Q: What is the target, and where does the binder sit?

A: It is a DUF3781 domain-containing protein from Lactobacillaceae, possibly a single domain of it. The binder, a nanobody, sits on a patch of helices, strands and loops that mixes hydrophobic and charged side chains. All the complexes are computed models, and the binding outcomes are predictions from them rather than measurements.

Q: Here is the target sequence: MPANPELLASIKNQVCYTDLVYQRVNKKLKVDFSRSEIEKLVQDILSDDQTTVEKQGKNYYVSGLAYSTRLTINSFNFRLIAADRL

And here is the starting nanobody: EVQLVESGGGLVKPGGSLRLSCAASGRTGILIAMAWFRQAPGKEREFVSAIELQGKTYYADSVKGRFTISRDNAKNSLYLQMNSLRAEDTAVYYCAATHSIVWSDSESSFPYWGQGTLVTVSS

The two are predicted to dock like this:
Amino acid sequence: MPANPELLASIKNQVCYTDLVYQRVNKKLKVDFSRSEIEKLVQDILSDDQTTVEKQGKNYYVSGLAYSTRLTINSFNFRLIAADRL
Amino acid sequence: EVQLVESGGGLVKPGGSLRLSCAASGRTGILIAMAWFRQAPGKEREFVSAIELQGKTYYADSVKGRFTISRDNAKNSLYLQMNSLRAEDTAVYYCAATHSIVWSDSESSFPYWGQGTLVTVSS
Repeated sequence: MPANPELLASIKNQVCYTDLVYQRVNKKLKVDFSRSEIEKLVQDILSDDQTTVEKQGKNYYVSGLAYSTRLTINSFNFRLIAADRL
Repeated sequence: EVQLVESGGGLVKPGGSLRLSCAASGRTGILIAMAWFRQAPGKEREFVSAIELQGKTYYADSVKGRFTISRDNAKNSLYLQMNSLRAEDTAVYYCAATHSIVWSDSESSFPYWGQGTLVTVSS
């Protein structure tokens, strides 16, 4: 079971993207995904049973272990800030 | 939660061809990589081929030029076209998959596996 499933569901419903974040995600993860593939990856991570979330300061840090990917999401406006390789 | 089912194995003569399929079902999500491994009797399971979501392909040296991997992302299906088959290609062929952006040609990179399909190449 995912840790804090209500929080993850809330983030999943509200996460949003700036035009520049897609290029940043591809660069940081070393992949070449379309915008829709990035958005689906983010949704899949937020839905996964092994995914955890922790709030630190202004951000949610979402660890998608099955995906080897960590998401950083602003807790006030739910903008995806970064995706990093685990 | 991801189920993989292989099909298309059988008996074929040397020099012949065979096409393997693998269907992924369940809560699949994005499968970053899908792969074929094989295990001949008395041998360790070995990497055959892999394909990434974006279509980049990888082949073991022993099959390069004879085997072609492909995938249909809409159907979550994986294929292996095997041409110019040889006796040493006889093995159980396994479909494998991962969500992880970090993977290699090691079987430990793949958490999801099918049950295998037998390919016998014999005169």

Numbering sequentially along each chain, how do they meet?

A: In CDR1, Ile30 lies against target Lys40 and Leu41, and its backbone hydrogen-bonds to target Asp44. Binder Ile32, Leu53 and Gln54 gather around target Phe33. CDR3 residues 99 to 102 run alongside the target's Ala66, Tyr67 and Ser68.

Q: What happens to binding when the binder carries Leu53Tyr?

A: Binding is predicted to improve. This CDR2 leucine touches only target Phe33. Tyrosine keeps that contact and also packs against and hydrogen-bonds to target Glu37. A ring with a polar tip probably suits this border between aromatic and acidic surface. The variant becomes the baseline.

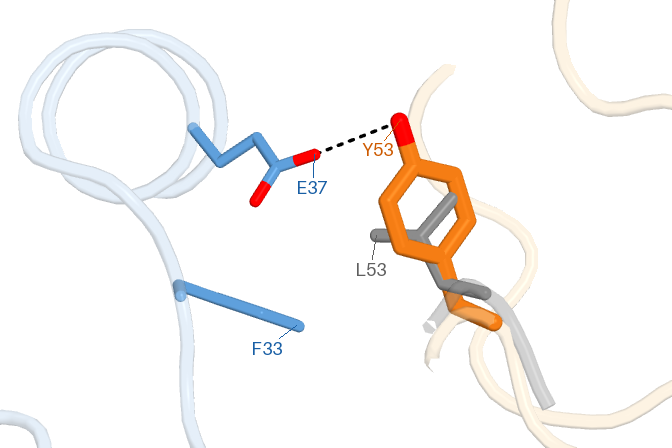
Leu53Tyr beside target Phe33 and Glu37, with the old side chain gray, the new one orange and target residues blue. Only one of the repeated predictions is pictured each time, with dashes for its possible hydrogen bonds; the text goes by what most predictions agree on, which may be fewer bonds.

Q: Is it correct to say that Gly29Ser outperforms that baseline?

A: No, predicted performance is on par. The CDR1 glycine grazes target Lys40 and Asp44, while serine rests on the first and hydrogen-bonds to the second. Binder Arg27 also gains a salt bridge to target Asp48. The added contacts bring no clear benefit, so Gly29 stays.

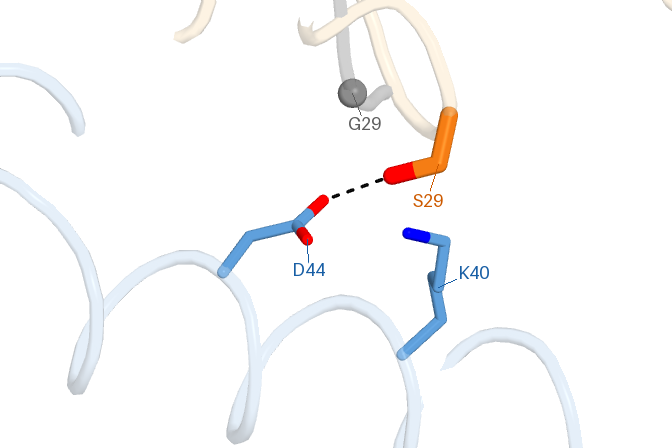
Gly29Ser beside target Lys40 and Asp44.

Q: Does Val102Tyr disrupt association with the target?

A: Yes, modelled association weakens. Valine sits on target Ser68, and tyrosine extends to target Arg85 and Leu86 too, hydrogen-bonding to the latter's backbone. But its CDR3 neighbours Ser100 and Ile101 lose their backbone bonds to target Ala66 and Tyr67, and Ile101 leaves target Leu29. The ring seems to pull the loop out of place.

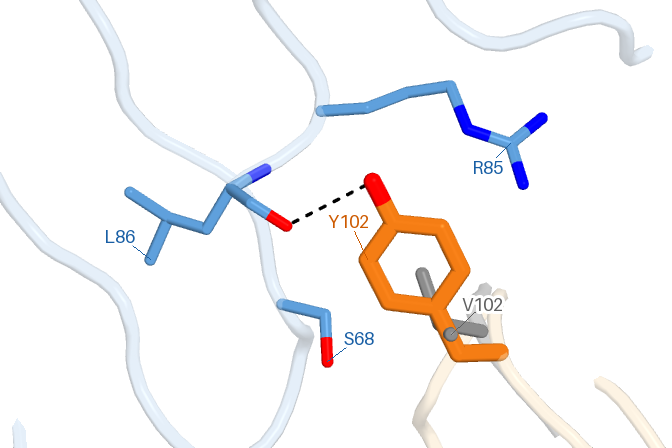
Val102Tyr with target Ser68, Arg85 and Leu86.

Q: I'm worried Gln54Asn might wreck binding. Should I be?

A: No, it is predicted to leave binding alone. In CDR2, glutamine touches target Phe33 and hydrogen-bonds to the backbone of target Asp32. The shorter asparagine makes no lasting contact, suggesting that those interactions contribute little. Gln54 stays.

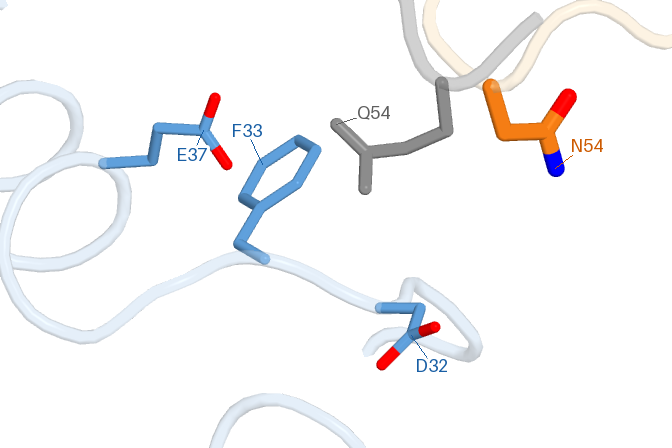
Gln54Asn near target Asp32, Phe33 and Glu37.

Q: Does His99Leu weaken binding?

A: No, computed binding looks unaffected. Both side chains lean on target Tyr67, so this CDR3 contact apparently does not require histidine's ring. The baseline is unchanged.

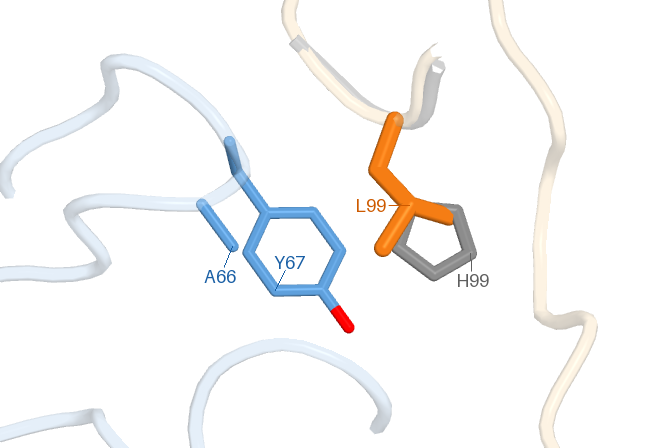
His99Leu beside target Ala66 and Tyr67.

Q: What happens with Asp105Leu?

A: Binding is expected to stay level. Neither residue holds a contact with the target from this part of CDR3, which probably explains why removing the charge matters little. Asp105 stays.

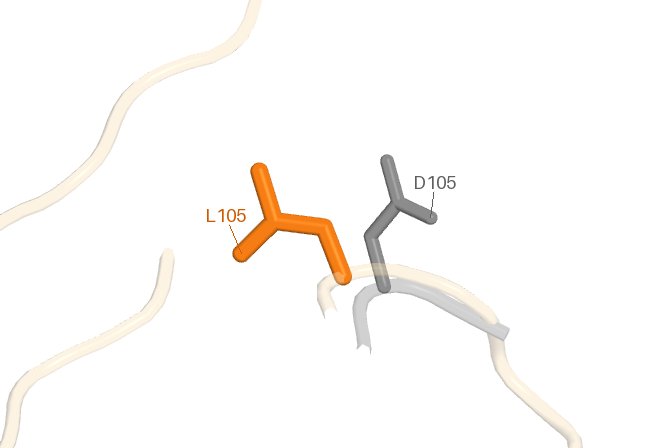
Asp105Leu, with no target residue near enough to draw.

Q: Does Tyr53Lys outperform the baseline?

A: No, it is predicted to underperform. Lysine still touches target Phe33 and trades tyrosine's packing and hydrogen bond with target Glu37 for a salt bridge. Meanwhile, binder Gln54 comes off Phe33, and binder Ser100 loses its backbone bond to target Ala66. Pairing charges apparently cannot replace the broad ring.

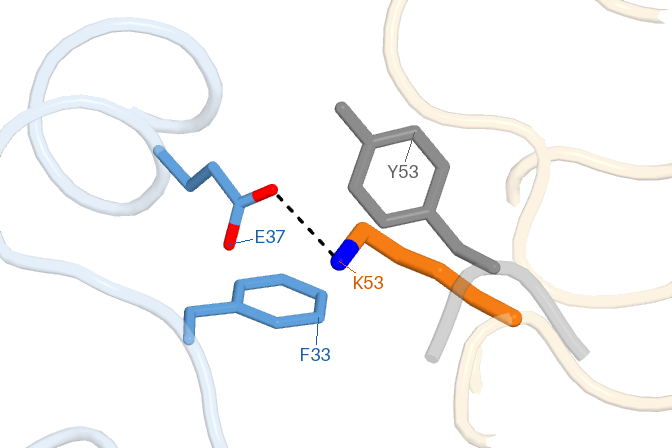
Tyr53Lys beside target Phe33 and Glu37.

Q: Does Ile101Ser disrupt association?

A: Yes, the prediction is severe disruption. This CDR3 isoleucine nestles against target Leu29, Ser68 and Arg85, pairing its backbone with that of target Tyr67. With serine, the binder cannot be placed reliably, so the new contacts are unknown. A hydrophobic anchor has probably been lost.

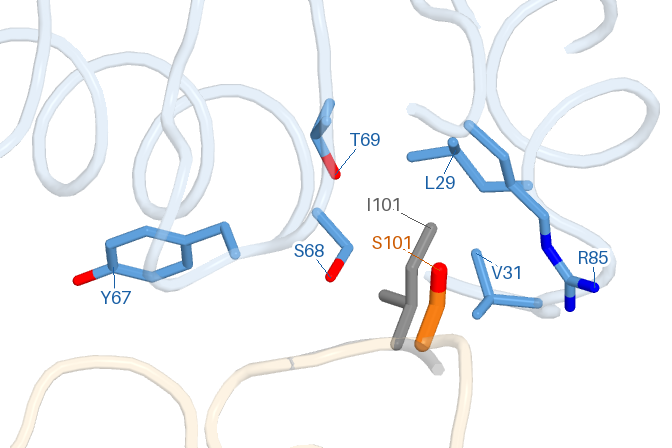
Ile101Ser among target Leu29, Tyr67, Ser68 and Arg85.

Q: Should I worry about Arg27Lys?

A: No, predicted binding is about the same. The CDR1 arginine only brushes target Ser47, and lysine keeps the charge without finding a stable partner. The position looks peripheral, and Arg27 stays.

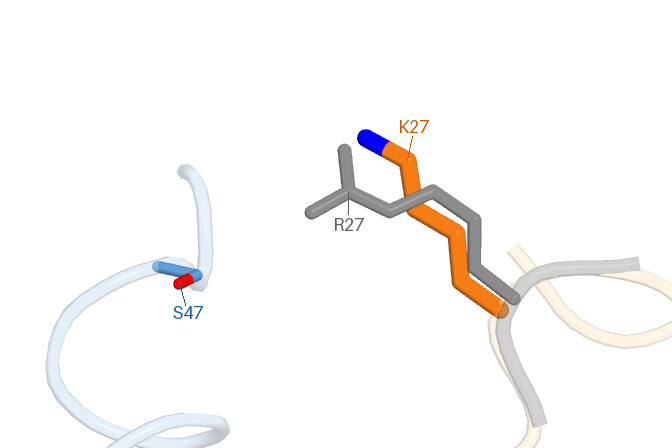
Arg27Lys near target Ser47.

Q: Does Gly29Glu weaken binding?

A: Yes, in the model it does. Where glycine makes only glancing contact, glutamate packs against target Lys40 but brings its negative charge close to target Asp44. Repulsion, added bulk or both may outweigh a new salt bridge between binder Arg27 and target Asp48.

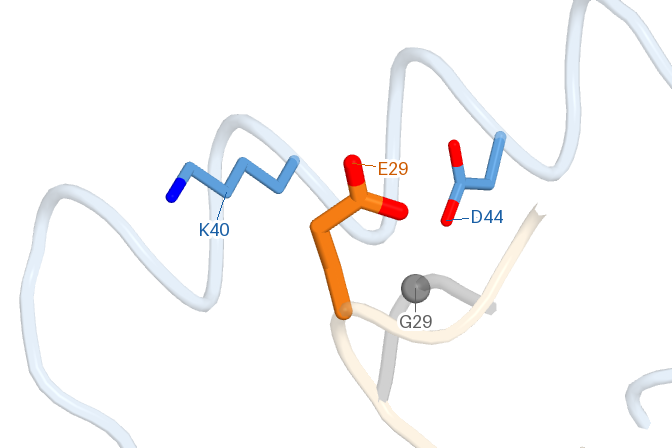
Gly29Glu beside target Lys40 and Asp44, with the old binder laid onto the new pose.

Q: What happens when the binder carries His99Lys?

A: Predicted binding improves. Lysine lies against target Tyr67 just as histidine does, so the contacts do not explain the gain, though a positive charge may suit the nearby target Asp48. Lys99 joins Tyr53 in the baseline.

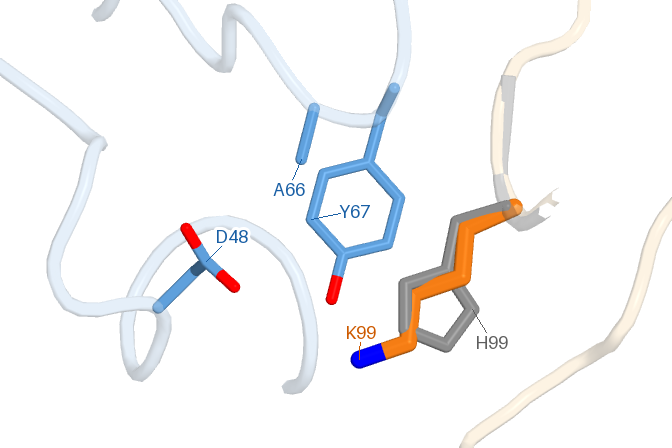
His99Lys with target Asp48, Ala66 and Tyr67.

Q: Is it fair to say Lys99Val outperforms this baseline?

A: No, the two are predicted to be on par. Valine keeps the contact with target Tyr67, although binder Ile30 loses its hold on target Lys40 and Asp44. That a neutral residue matches lysine suggests charge is not the whole explanation here. Lys99 stays.

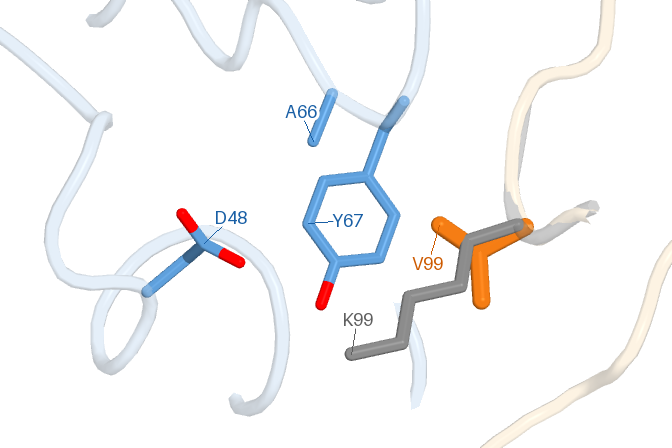
Lys99Val with target Asp48, Ala66 and Tyr67.

Q: Does Ile30Asn disrupt association?

A: Yes, computed association is far weaker. In this baseline, isoleucine touches target Phe33 and Lys40. Asparagine keeps Lys40 and the backbone bond to target Asp44 but loses Phe33. A polar amide is probably a poor partner for that hydrophobic surface.

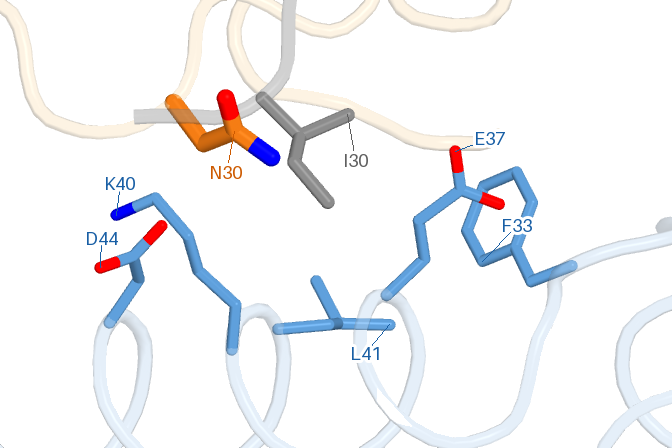
Ile30Asn among target Phe33, Lys40, Leu41 and Asp44.

Q: I'm worried Ile30Met might wreck binding. Should I be?

A: No, it is predicted to enhance binding greatly. Methionine preserves the contacts with target Phe33, Lys40 and Asp44 and adds target Glu37 and Leu41. Its longer, flexible, unbranched chain seems to fit this surface more closely. Binder Tyr53 also reaches target Lys40, and binder Val102 reaches target Arg85. Met30 enters the baseline.

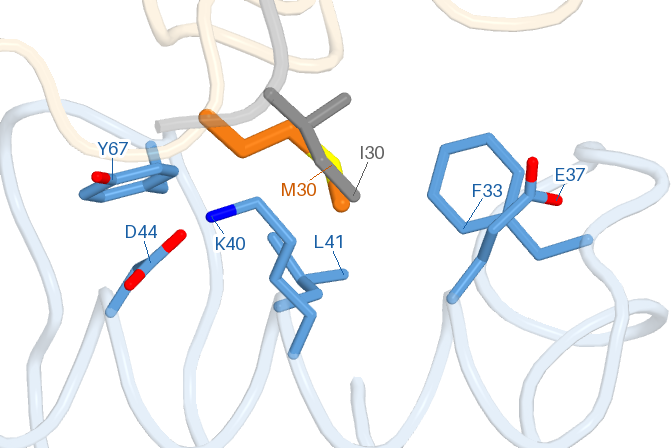
Ile30Met among target Phe33, Glu37, Lys40, Leu41 and Asp44.

Q: Does Lys99Tyr weaken binding?

A: Yes, predicted binding falls sharply. With Met30 present, Lys99 forms a salt bridge to target Asp48 and rests on target Ala66 and Tyr67. Tyrosine retains only Tyr67, and binder Tyr53 leaves target Lys40. New contacts from binder Arg27 and Ser100 do not compensate. The ring may be too bulky here.

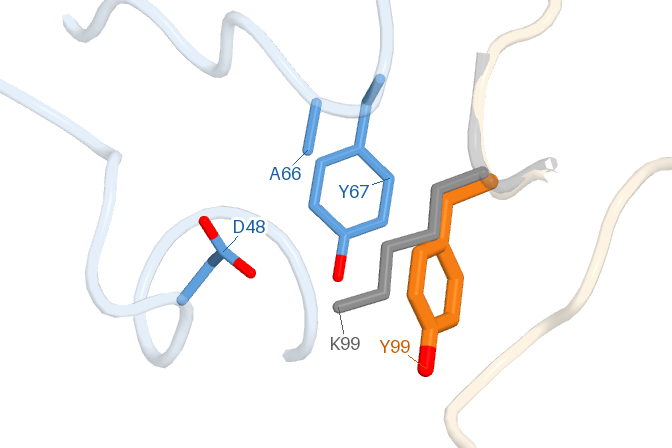
Lys99Tyr with target Asp48, Ala66 and Tyr67.

Q: What happens with Lys99Arg?

A: Binding is expected to deteriorate. Arginine reproduces lysine's salt bridge and packing, so the local contacts do not explain it. Binder Tyr53 again loses target Lys40, which may mean the larger head group shifts the binder.

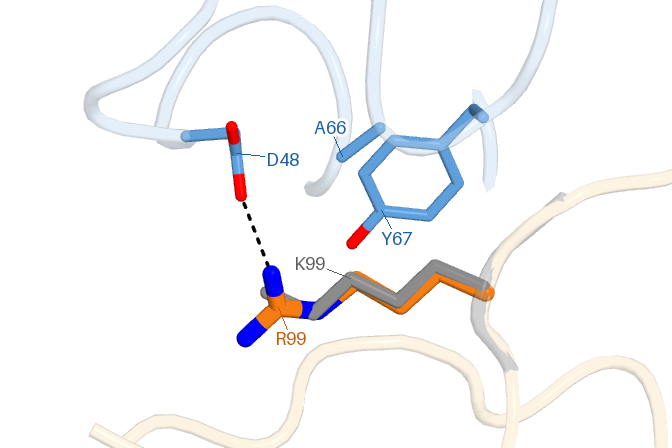
Lys99Arg with target Asp48, Ala66 and Tyr67.

Q: Does Ile101Thr outperform the baseline?

A: No, it underperforms in the prediction. Isoleucine's packing against target Leu29 and Arg85 and its backbone bond to target Tyr67 fade to faint touches, and binder Tyr53 slips off target Lys40. Threonine is branched like isoleucine, but probably too small and polar for this spot.

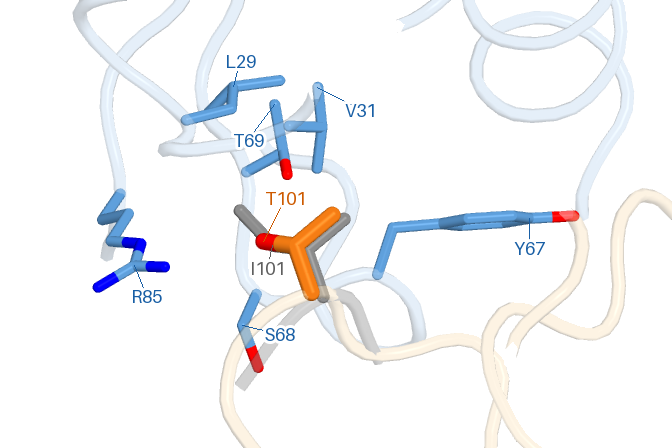
Ile101Thr among target Leu29, Val31, Tyr67, Thr69 and Arg85.

Q: Does Met30Phe disrupt association?

A: Yes, modelled association suffers. On the target, phenylalanine keeps Phe33, Lys40 and Leu41, adds packing against Asp44 and Tyr67 and a backbone bond to Tyr67, but gives up Glu37. Binder Tyr53 also loses Lys40. The rigid ring may fit less comfortably than methionine despite its added contacts.

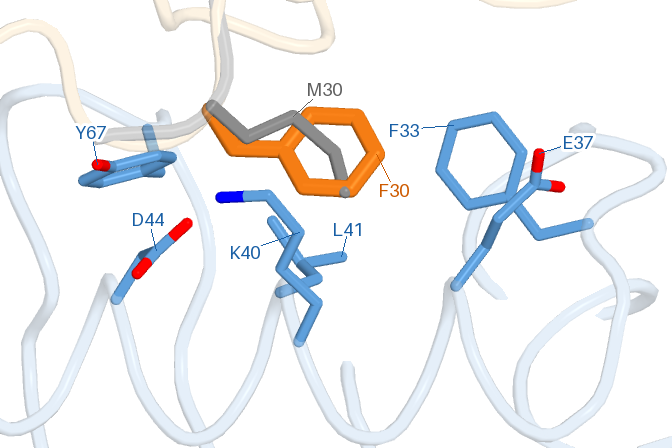
Met30Phe among target Phe33, Glu37, Lys40, Leu41, Asp44 and Tyr67.

Q: Should I be worried about Gly29Leu?

A: Yes, binding is predicted to worsen greatly. Glycine skims target Asp44 and Tyr67, and leucine skims only Asp44. Binder Tyr53 and Val102 lose their respective contacts with target Lys40 and Arg85. A large side chain here may distort CDR1 and unsettle the wider interface.

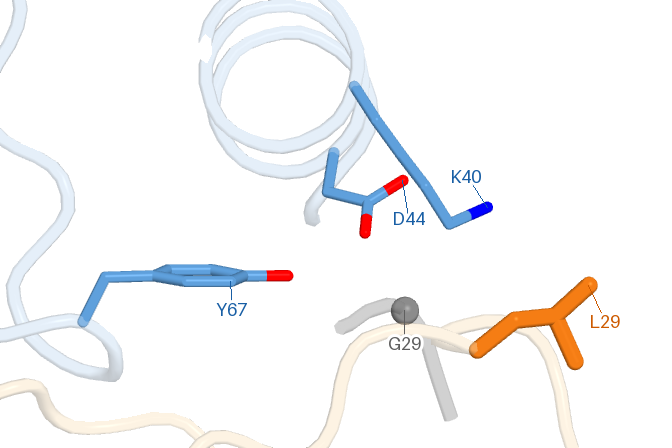
Gly29Leu near target Lys40, Asp44 and Tyr67.

Q: Which variant is best overall?

A: Ile30Met/Leu53Tyr/His99Lys, which has a confidently modelled interface and is predicted to bind far better than the start. Its sequence is: EVQLVESGGGLVKPGGSLRLSCAASGRTGMLIAMAWFRQAPGKEREFVSAIEYQGKTYYADSVKGRFTISRDNAKNSLYLQMNSLRAEDTAVYYCAATKSIVWSDSESSFPYWGQGTLVTVSS

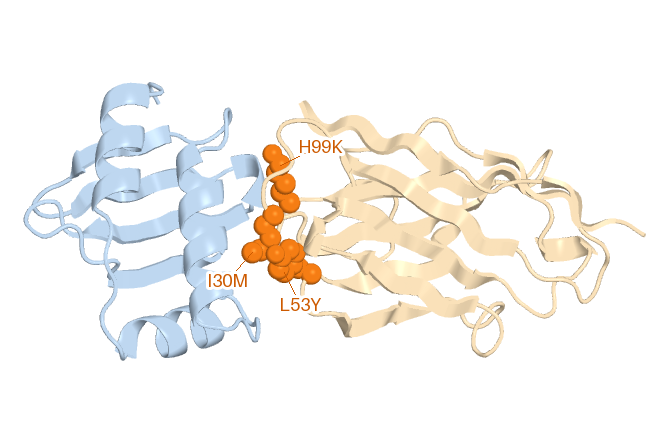
The final complex, with the target pale blue, the binder pale orange and the Ile30Met/Leu53Tyr/His99Lys side chains as orange spheres.

Q: What does this target want from a binder?

A: The predictions favor hydrophobic anchors at binder positions 30 and 101: flexible methionine against target Phe33, Glu37, Lys40 and Leu41, and isoleucine against target Leu29 and Arg85, with the CDR3 backbone paired to target Ala66 and Tyr67. They favor tyrosine at 53, beside target Glu37, and lysine at 99, near target Asp48, though valine matches lysine in the Ile30 background.

They disfavor small polar residues at either anchor, phenylalanine at 30, lysine at 53, tyrosine or arginine at 99, and tyrosine at 102. Binder position 29 is best kept small, as glycine or serine, while 27, 54 and 105 tolerate the mutations tried.